Client: The target is a bacterial type II toxin-antitoxin system RelE/ParE family toxin: MTDRVKTLIPRQAANQDAADAVDYLVREAGLEVALRFIEAFEDACLHISTHPESGSPRFGWELDRPGLRVWPVQGFGYLAFYYVEEDFVDLWRVLHTSRDIPSSLLGYLTD

The starting minibinder is: SKQEEYLRYRSEIAAVAGDPERARKEVKRIREKVEEEEEEDEDDELLARVLFRILDFFERYIQ

This is the structural model for those sequences.
Amino acid sequence: MTDRVKTLIPRQAANQDAADAVDYLVREAGLEVALRFIEAFEDACLHISTHPESGSPRFGWELDRPGLRVWPVQGFGYLAFYYVEEDFVDLWRVLHTSRDIPSSLLGYLTD
Amino acid sequence: SKQEEYLRYRSEIAAVAGDPERARKEVKRIREKVEEEEEEDEDDELLARVLFRILDFFERYIQ
Repeated sequence: MTDRVKTLIPRQAANQDAADAVDYLVREAGLEVALRFIEAFEDACLHISTHPESGSPRFGWELDRPGLRVWPVQGFGYLAFYYVEEDFVDLWRVLHTSRDIPSSLLGYLTD
Repeated sequence: SKQEEYLRYRSEIAAVAGDPERARKEVKRIREKVEEEEEEDEDDELLARVLFRILDFFERYIQ
């Protein structure tokens, strides 16, 4: 029985977040560091697809968003915020831990 | 610099990101342009690797 792998579908804001992170790292640390971020981000997405229930529910409690889960992009200080749906993983945001996460997430939710 | 070149391509994609069809066309144009350029050193190769990984990401999720 294979079969807890779920397709990960990023929202446009999450796509933009990831692209912004890569652009920032290219600017500040160079192409090699940015490539390592991409690899770590892809590993995080694979993990979330394979083990969607393993992410922390911590921010869901703080923001009164039941079901919101978080998984880190290892080595880079970024967190992937997602919901687990019946047929897919709904990737909402990819935010750096130094940012005002409640404010960033609330801005997206009201749009 | 290759970092500046990367950032220029990303700016071109960002300019059309709100329109999926235009975004797909722009991604294809940039991929073809980079593939036509000869890679002479590791920095050229790094640019292509980073850029194509980002372009692959967009193409998979735009569709």

Consultant: Every structure and effect on binding here comes from computation, not experiment.

Client: Binder Val50 rests on target Leu31 and Leu35, and binder Phe57 on target Asn15 and Phe41, both from helix 3. Would you rate Val50→Ile/Phe57→Trp as positive, negative or null for affinity?

Consultant: Strongly positive, by prediction, so this variant becomes the working design. Ile50 additionally reaches target Ile38, while Trp57 meets target Pro10, Phe41 and Cys45 and hydrogen-bonds to Asn15. The larger side chains probably bury more hydrophobic surface, though neither can take sole credit.

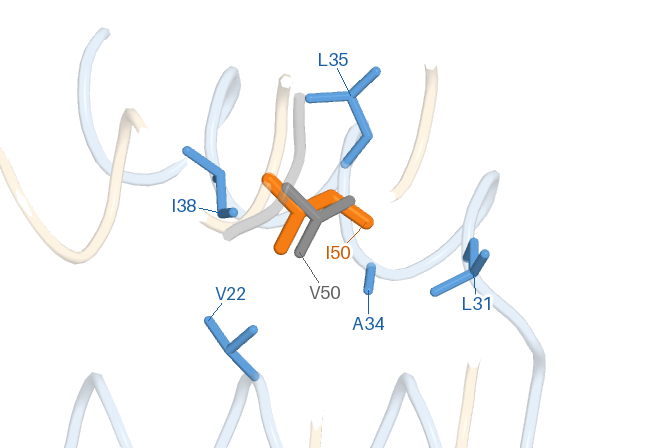
Val50→Ile, old side chain gray and new orange, with target Val22, Leu31, Leu35 and Ile38 in blue. Each close-up shows one of several predicted models, with close polar atoms joined by dashes; the description keeps to bonds found in a majority of the models.

Client: In helix 1, binder Leu7 lies against target Asp23 and Val26. Does Leu7→Phe improve binding?

Consultant: Yes, an improvement is predicted, and it is carried forward. Phe7 keeps those neighbours and adds target Arg27, suggesting that a broad, flat ring covers this stretch of helix better.

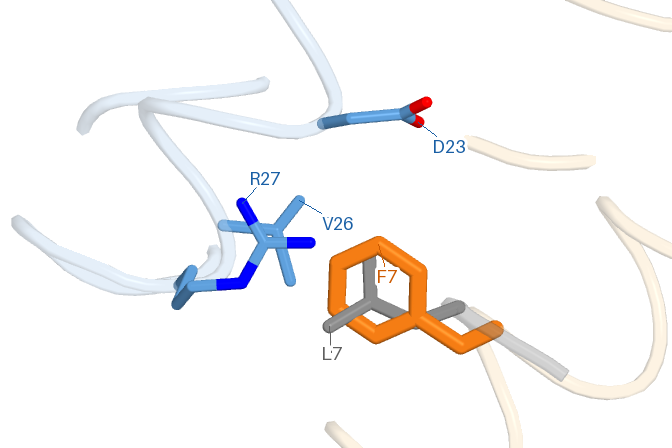
Leu7→Phe beside target Asp23, Val26 and Arg27.

Client: Binder Arg10 forms a salt bridge with target Asp23, and binder Leu46 touches target Leu31 and Glu32. Does Arg10→Asn/Leu46→Val reduce binding?

Consultant: Yes, modelled binding falls sharply. Asn10 offers target Asp23 only a hydrogen bond, and Val46 trades target Glu32 for Leu35. Losing the charge pair is a plausible cause, but the shorter valine may contribute.

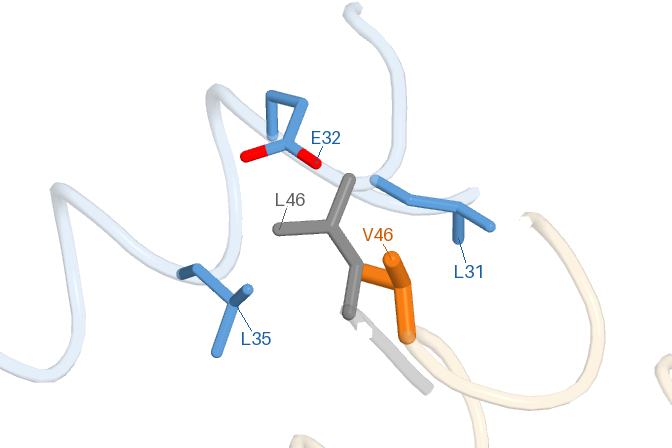
Leu46→Val with target Leu31, Glu32 and Leu35.

Client: Is binding lost with Leu46→Ile, at that same contact with target Leu31 and Glu32?

Consultant: No, it's predicted to be preserved, but without a gain Leu46 stays. Isoleucine keeps both partners and adds target Leu35. A hydrophobic side chain of equal size seems to serve about equally well.

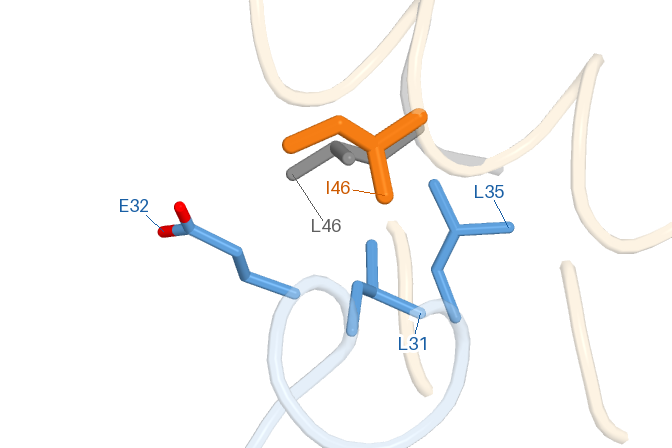
Leu46→Ile with target Leu31, Glu32 and Leu35.

Client: Next door, binder Leu47 only grazes target Leu31. Is it true that Leu47→Gln would leave binding unaffected?

Consultant: No, binding is expected to drop steeply. Gln47 does settle against target Leu31, but the binder shifts, and its Asp43 and Leu46 lose that residue. Leucine may help seat helix 3 in a way a polar amide cannot.

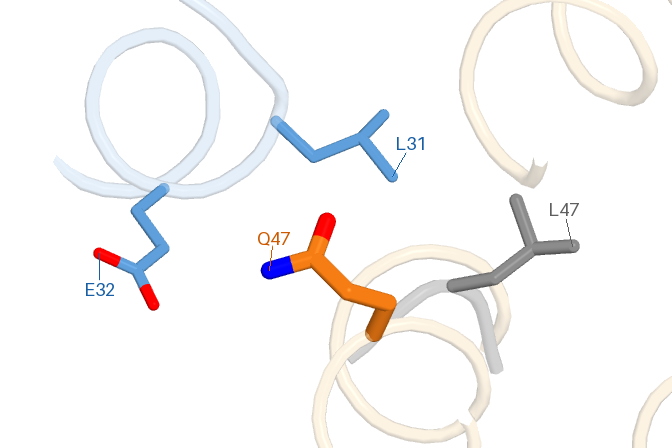
Leu47→Gln near target Leu31 and Glu32, with the old binder laid onto the new pose.

Client: Binder Glu12, in helix 1, and Asp41, in a loop, have no lasting contact with the target. How do you rate Glu12→Arg/Asp41→Thr for affinity?

Consultant: Positive in the prediction, and both join the working design. Neither new residue engages the target, so their own contacts don't explain it. Binder Arg10 gains a salt bridge to target Asp20 and packing against Ala19 and Asp23. A less negative binder may suit this acidic patch, but that is conjecture.

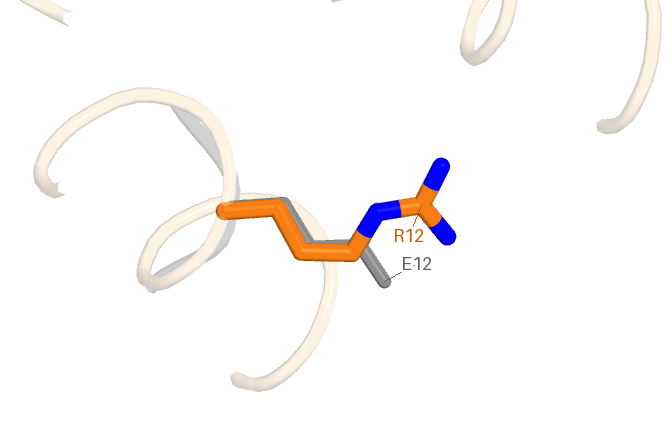
Glu12→Arg, with the old binder laid onto the new pose and no target residue near enough to draw.

Client: Binder Gln3 touches target Val26, and binder Phe7 covers target Asp23, Val26 and Arg27. Is the Gln3→Ile/Phe7→Tyr variant an improvement?

Consultant: No, computed binding is neither better nor worse, and the working design stands. Ile3 just brushes target Val26. Tyr7 lies on target Asp23 and Val26 and hydrogen-bonds to the backbone of Asp23 and Arg27. Its ring probably does much the same job as phenylalanine's.

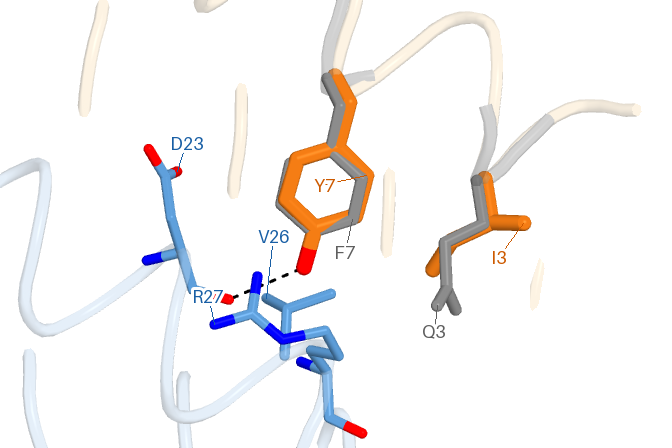
Gln3→Ile/Phe7→Tyr with target Asp23, Val26 and Arg27.

Client: Binder Tyr6 hydrogen-bonds to target Asp23 and leans on both it and Val26. Does Tyr6→Lys reduce binding?

Consultant: Yes, a large reduction is predicted. The variant can't be placed reliably on the target, so its contacts are unknown. Lysine could in principle pair with aspartate, but charge apparently cannot replace the ring and its hydroxyl.

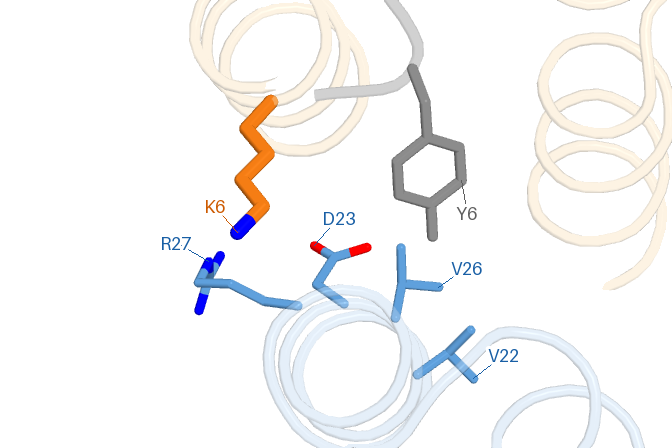
Tyr6→Lys laid onto the earlier design's pose, with target Val22, Asp23, Val26 and Arg27.

Client: Binder Arg10 now pairs with target Asp20 and Asp23 and touches Ala19, a helical turn from binder Phe7 on target Asp23, Val26 and Arg27. Is binding lost with Phe7→Ile/Arg10→Asn?

Consultant: Yes, predicted binding declines greatly. Ile7 misses target Val26, and Asn10 contacts only target Ala19, hydrogen-bonding to its backbone. Binder Tyr6 also loses its hydrogen bond. The missing ring and the missing salt bridges may both matter.

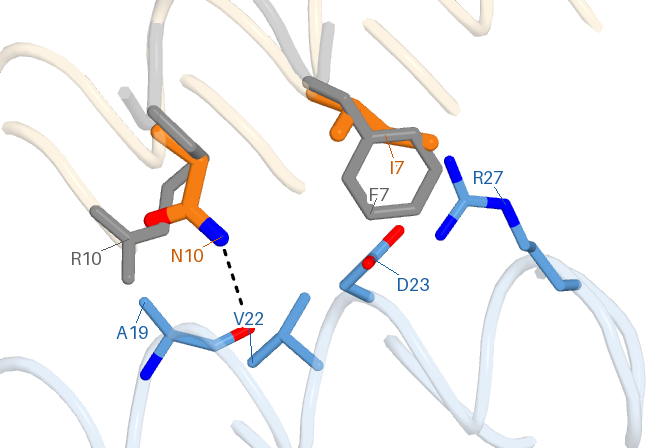
Phe7→Ile/Arg10→Asn with target Ala19, Val22, Asp23 and Arg27, the old binder laid onto the new pose.

Client: In helix 3, binder Phe58 sits against target Asn15 and Ala19. Would Phe58→Asn leave binding unaffected?

Consultant: No, it is expected to drop. Asn58 makes no consistent target contact, and binder Arg10 loses its bridge to target Asp20. The small polar side chain probably leaves bare the surface that the ring covers.

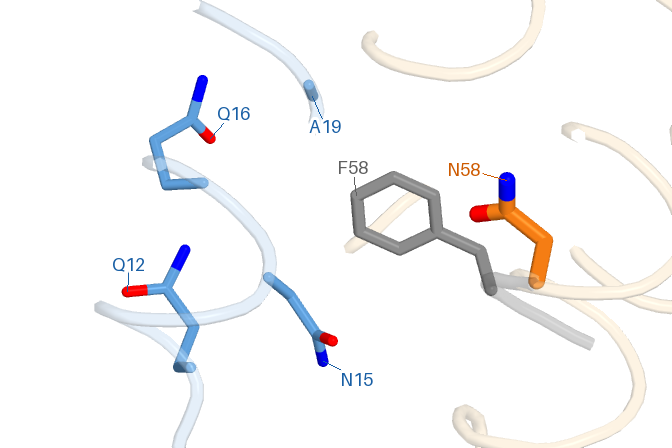
Phe58→Asn with target Gln12, Asn15, Gln16 and Ala19.

Client: Binder Tyr6 and Phe7 both lie over target Asp23 and Val26. Rate Tyr6→Asp/Phe7→Trp as positive, negative or null.

Consultant: Strongly negative for predicted affinity, and no trustworthy bound arrangement emerges. Asp6 removes a ring and would put negative charge near target Asp23. Since lysine at position 6 also unsettles the complex, I suspect the loss of tyrosine, though tryptophan's share is unresolved.

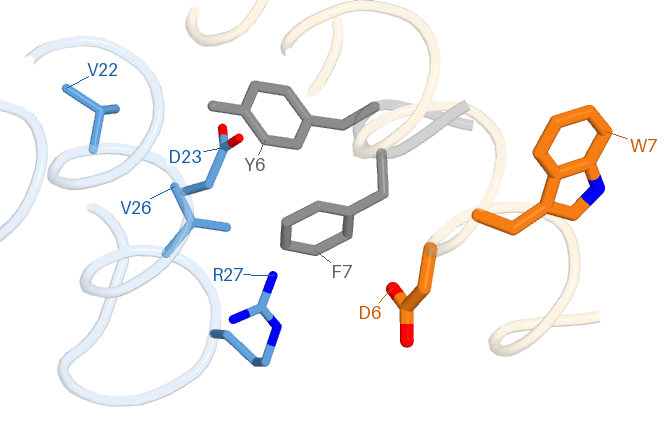
Tyr6→Asp/Phe7→Trp laid onto the earlier design's pose, with target Val22, Asp23, Val26 and Arg27.

Client: Does Phe7→Trp/Arg10→His improve binding? It replaces the ring on target Asp23, Val26 and Arg27, and the partner of target Asp20 and Asp23.

Consultant: No, it models as a major regression. Trp7 hydrogen-bonds to target Asp23 but leaves Val26, while His10 rests on target Ala19 and Val22 without salt bridges. Histidine is shorter than arginine and mostly neutral, which could explain the decline, though the bulkier Trp7 may add to it.

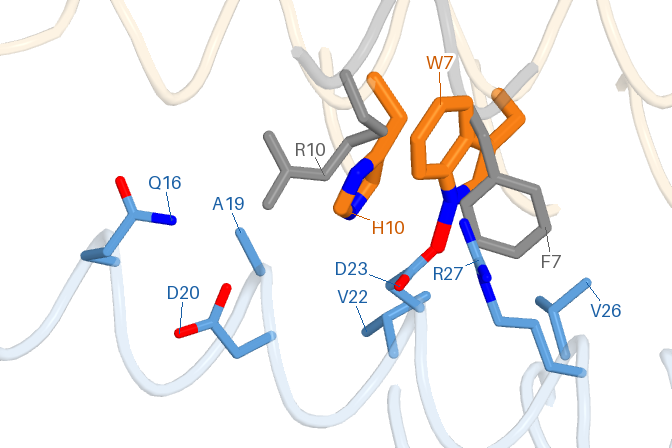
Phe7→Trp/Arg10→His with target Ala19, Asp20, Val22, Asp23, Val26 and Arg27.

Client: Binder Trp57 nestles against target Leu8, Pro10 and Phe41 and hydrogen-bonds to Asn15. Does Trp57→Met reduce binding?

Consultant: Yes, it reduces computed binding. Met57 lies instead on target Asn15, Ala18 and Ala19, with its backbone hydrogen-bonded to Asn15. Hydrophobicity alone seems insufficient: the wide indole spans a patch between the target's strand and helix that the slender methionine leaves behind.

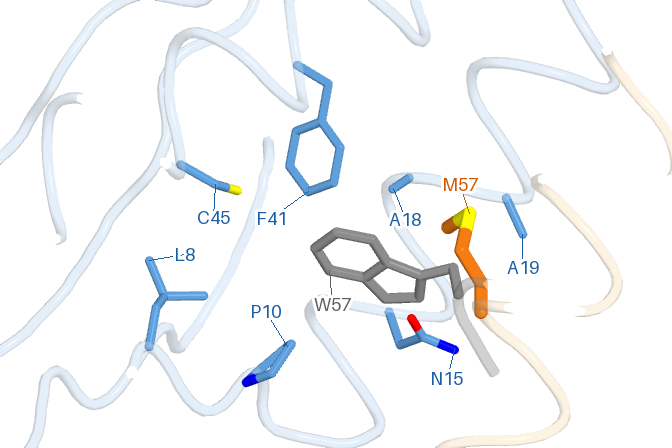
Trp57→Met with target Leu8, Pro10, Asn15, Ala18, Ala19 and Phe41.

Client: Is binding lost with Arg10→Tyr alone, where the arginine touches target Ala19 and bridges to Asp20 and Asp23?

Consultant: Yes, a steep decline is predicted. Tyr10 still covers target Ala19 and Asp23 and hydrogen-bonds to the latter's backbone, but the salt bridges vanish, and binder Tyr6 and Phe7 come off target Val26. This suggests that bulk cannot stand in for positive charge here.

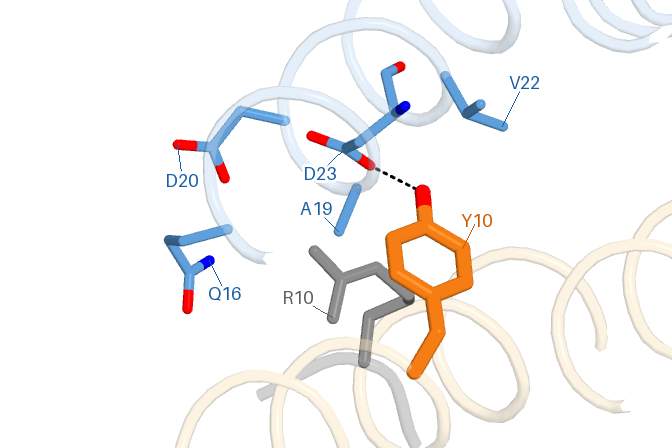
Arg10→Tyr with target Gln16, Ala19, Asp20, Val22 and Asp23.

Client: Facing those same target aspartates, would Arg10→Asp leave binding unaffected?

Consultant: No, modelled binding drops heavily. Asp10 sits close to the like charge of target Asp23, so attraction probably turns into repulsion. The neutral replacements also fare badly, so losing arginine may be damaging enough by itself.

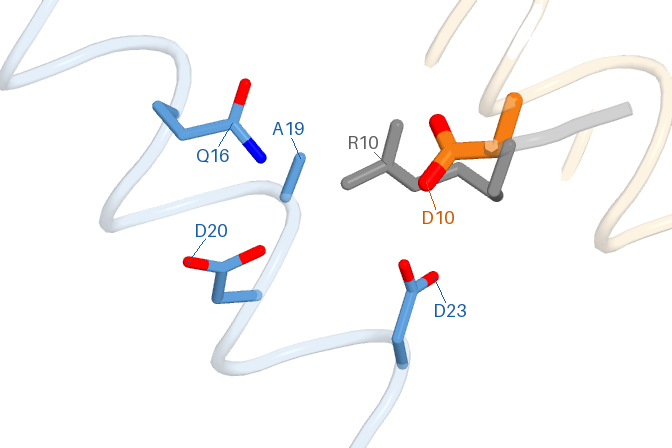
Arg10→Asp with target Gln16, Ala19, Asp20 and Asp23.

Client: Binder Arg53 lies on target Ile38 and pairs with Glu42, while binder Trp57 meets target Leu8, Pro10, Asn15 and Phe41. How do you rate Arg53→Lys/Trp57→Ile?

Consultant: Negative, by a wide predicted margin. Lys53 keeps the salt bridge and touches target Leu35 and Ile38, whereas Ile57 retains only target Asn15. The lost indole looks the likelier cause, in line with the methionine variant, but a cost from lysine can't be excluded.

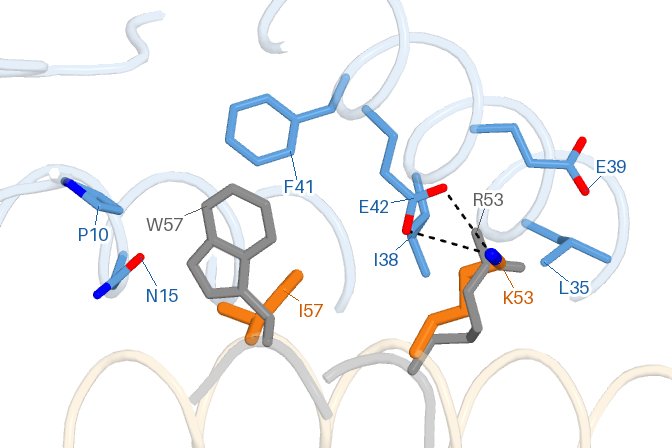
Arg53→Lys/Trp57→Ile with target Pro10, Asn15, Leu35, Ile38, Phe41 and Glu42.

Client: Back at binder Leu46, against target Leu31 and Glu32, is Leu46→Glu an improvement?

Consultant: No, a severe regression is expected. Glu46 finds no stable partner, the binder moves, and its Arg10 loses the bridge to target Asp20. A carboxylate probably suits neither the greasy Leu31 nor the acidic Glu32 of the target.

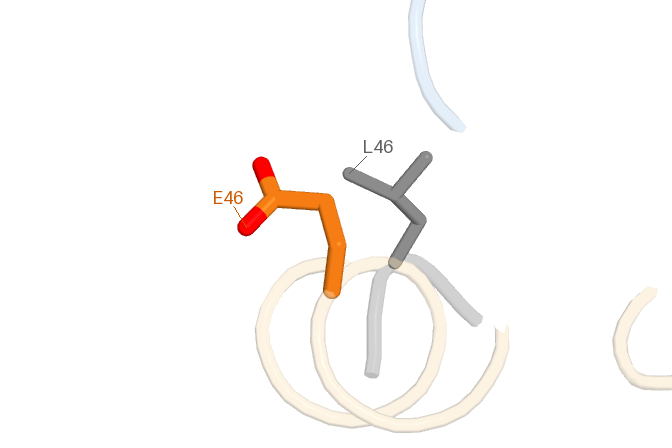
Leu46→Glu, with the old binder laid onto the new pose and no target residue near enough to draw.

Client: Binder Phe7 covers target Asp23, Val26 and Arg27, and binder Leu47 now rests on target Leu31. Does Phe7→Leu/Leu47→Ile reduce binding?

Consultant: Yes, greatly, according to the prediction. Leu7 lacks the contact with target Val26, while Ile47 still touches target Leu31. Undoing the earlier gain at position 7 probably costs something, and isoleucine's branching near the backbone may also disturb helix 3.

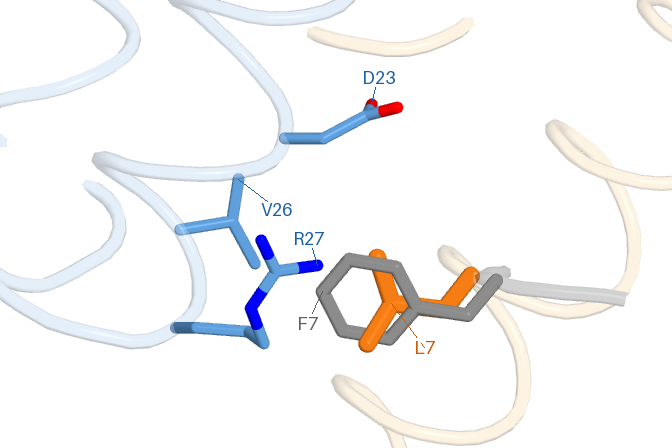
Phe7→Leu with target Asp23, Val26 and Arg27.

Client: Binder Arg53 engages target Ile38 and Glu42, and binder Ile54 touches target Val22. Is binding lost with Arg53→Ile/Ile54→Leu?

Consultant: Yes, computed binding declines. Ile53 stays on target Ile38 and Leu54 on target Val22, but the salt bridge to target Glu42 goes, and binder Trp57 slips off target Leu8. The lost charge pair is a reasonable explanation, though the variant doesn't separate the substitutions.

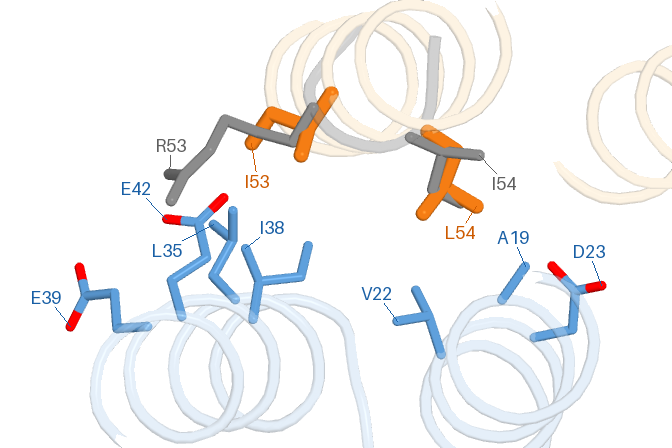
Arg53→Ile/Ile54→Leu with target Val22, Leu35, Ile38 and Glu42.

Client: Which design comes out best overall?

Consultant: The working design carrying Leu7→Phe/Glu12→Arg/Asp41→Thr/Val50→Ile/Phe57→Trp. It is predicted to bind far better than the start, with a confidently modelled interface. Its sequence is: SKQEEYFRYRSRIAAVAGDPERARKEVKRIREKVEEEEEETEDDELLARILFRILDWFERYIQ

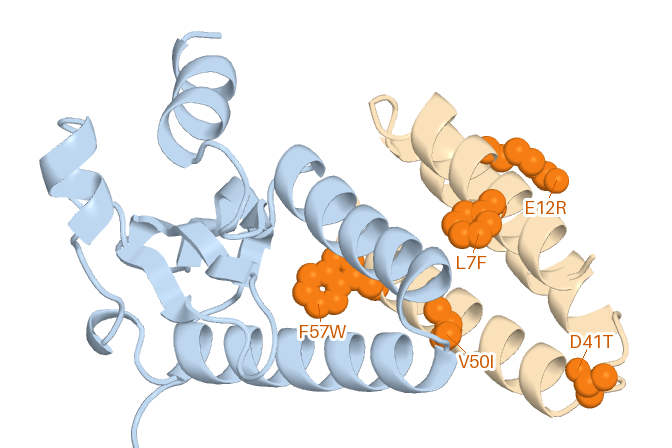
The whole final complex, target pale blue and binder pale orange, with side chains that differ from the start as orange spheres.

Client: What does this target want from a binder?

Consultant: On binder helix 1, the predictions favor Tyr6 and a ring at position 7, phenylalanine or probably tyrosine, over target Asp23 and Val26. They also favor Arg10 reaching target Asp20 and Asp23.

On helix 3, they favor hydrophobic side chains around target Leu31 and Leu35: leucine or isoleucine at binder position 46, leucine at 47 and isoleucine at 50, though the last is never assessed alone. Further along, they prefer binder Arg53 paired with target Glu42, binder Trp57 across target Leu8, Pro10 and Phe41, and binder Phe58 on target Asn15 and Ala19. Away from the interface, binder Arg12 and Thr41 are favored as a pair, for uncertain reasons.

The predictions argue against giving up the binder's rings at 6, 7, 57 or 58, placing a neutral or acidic residue at 10, or putting an acid at 46 or a polar amide at 47.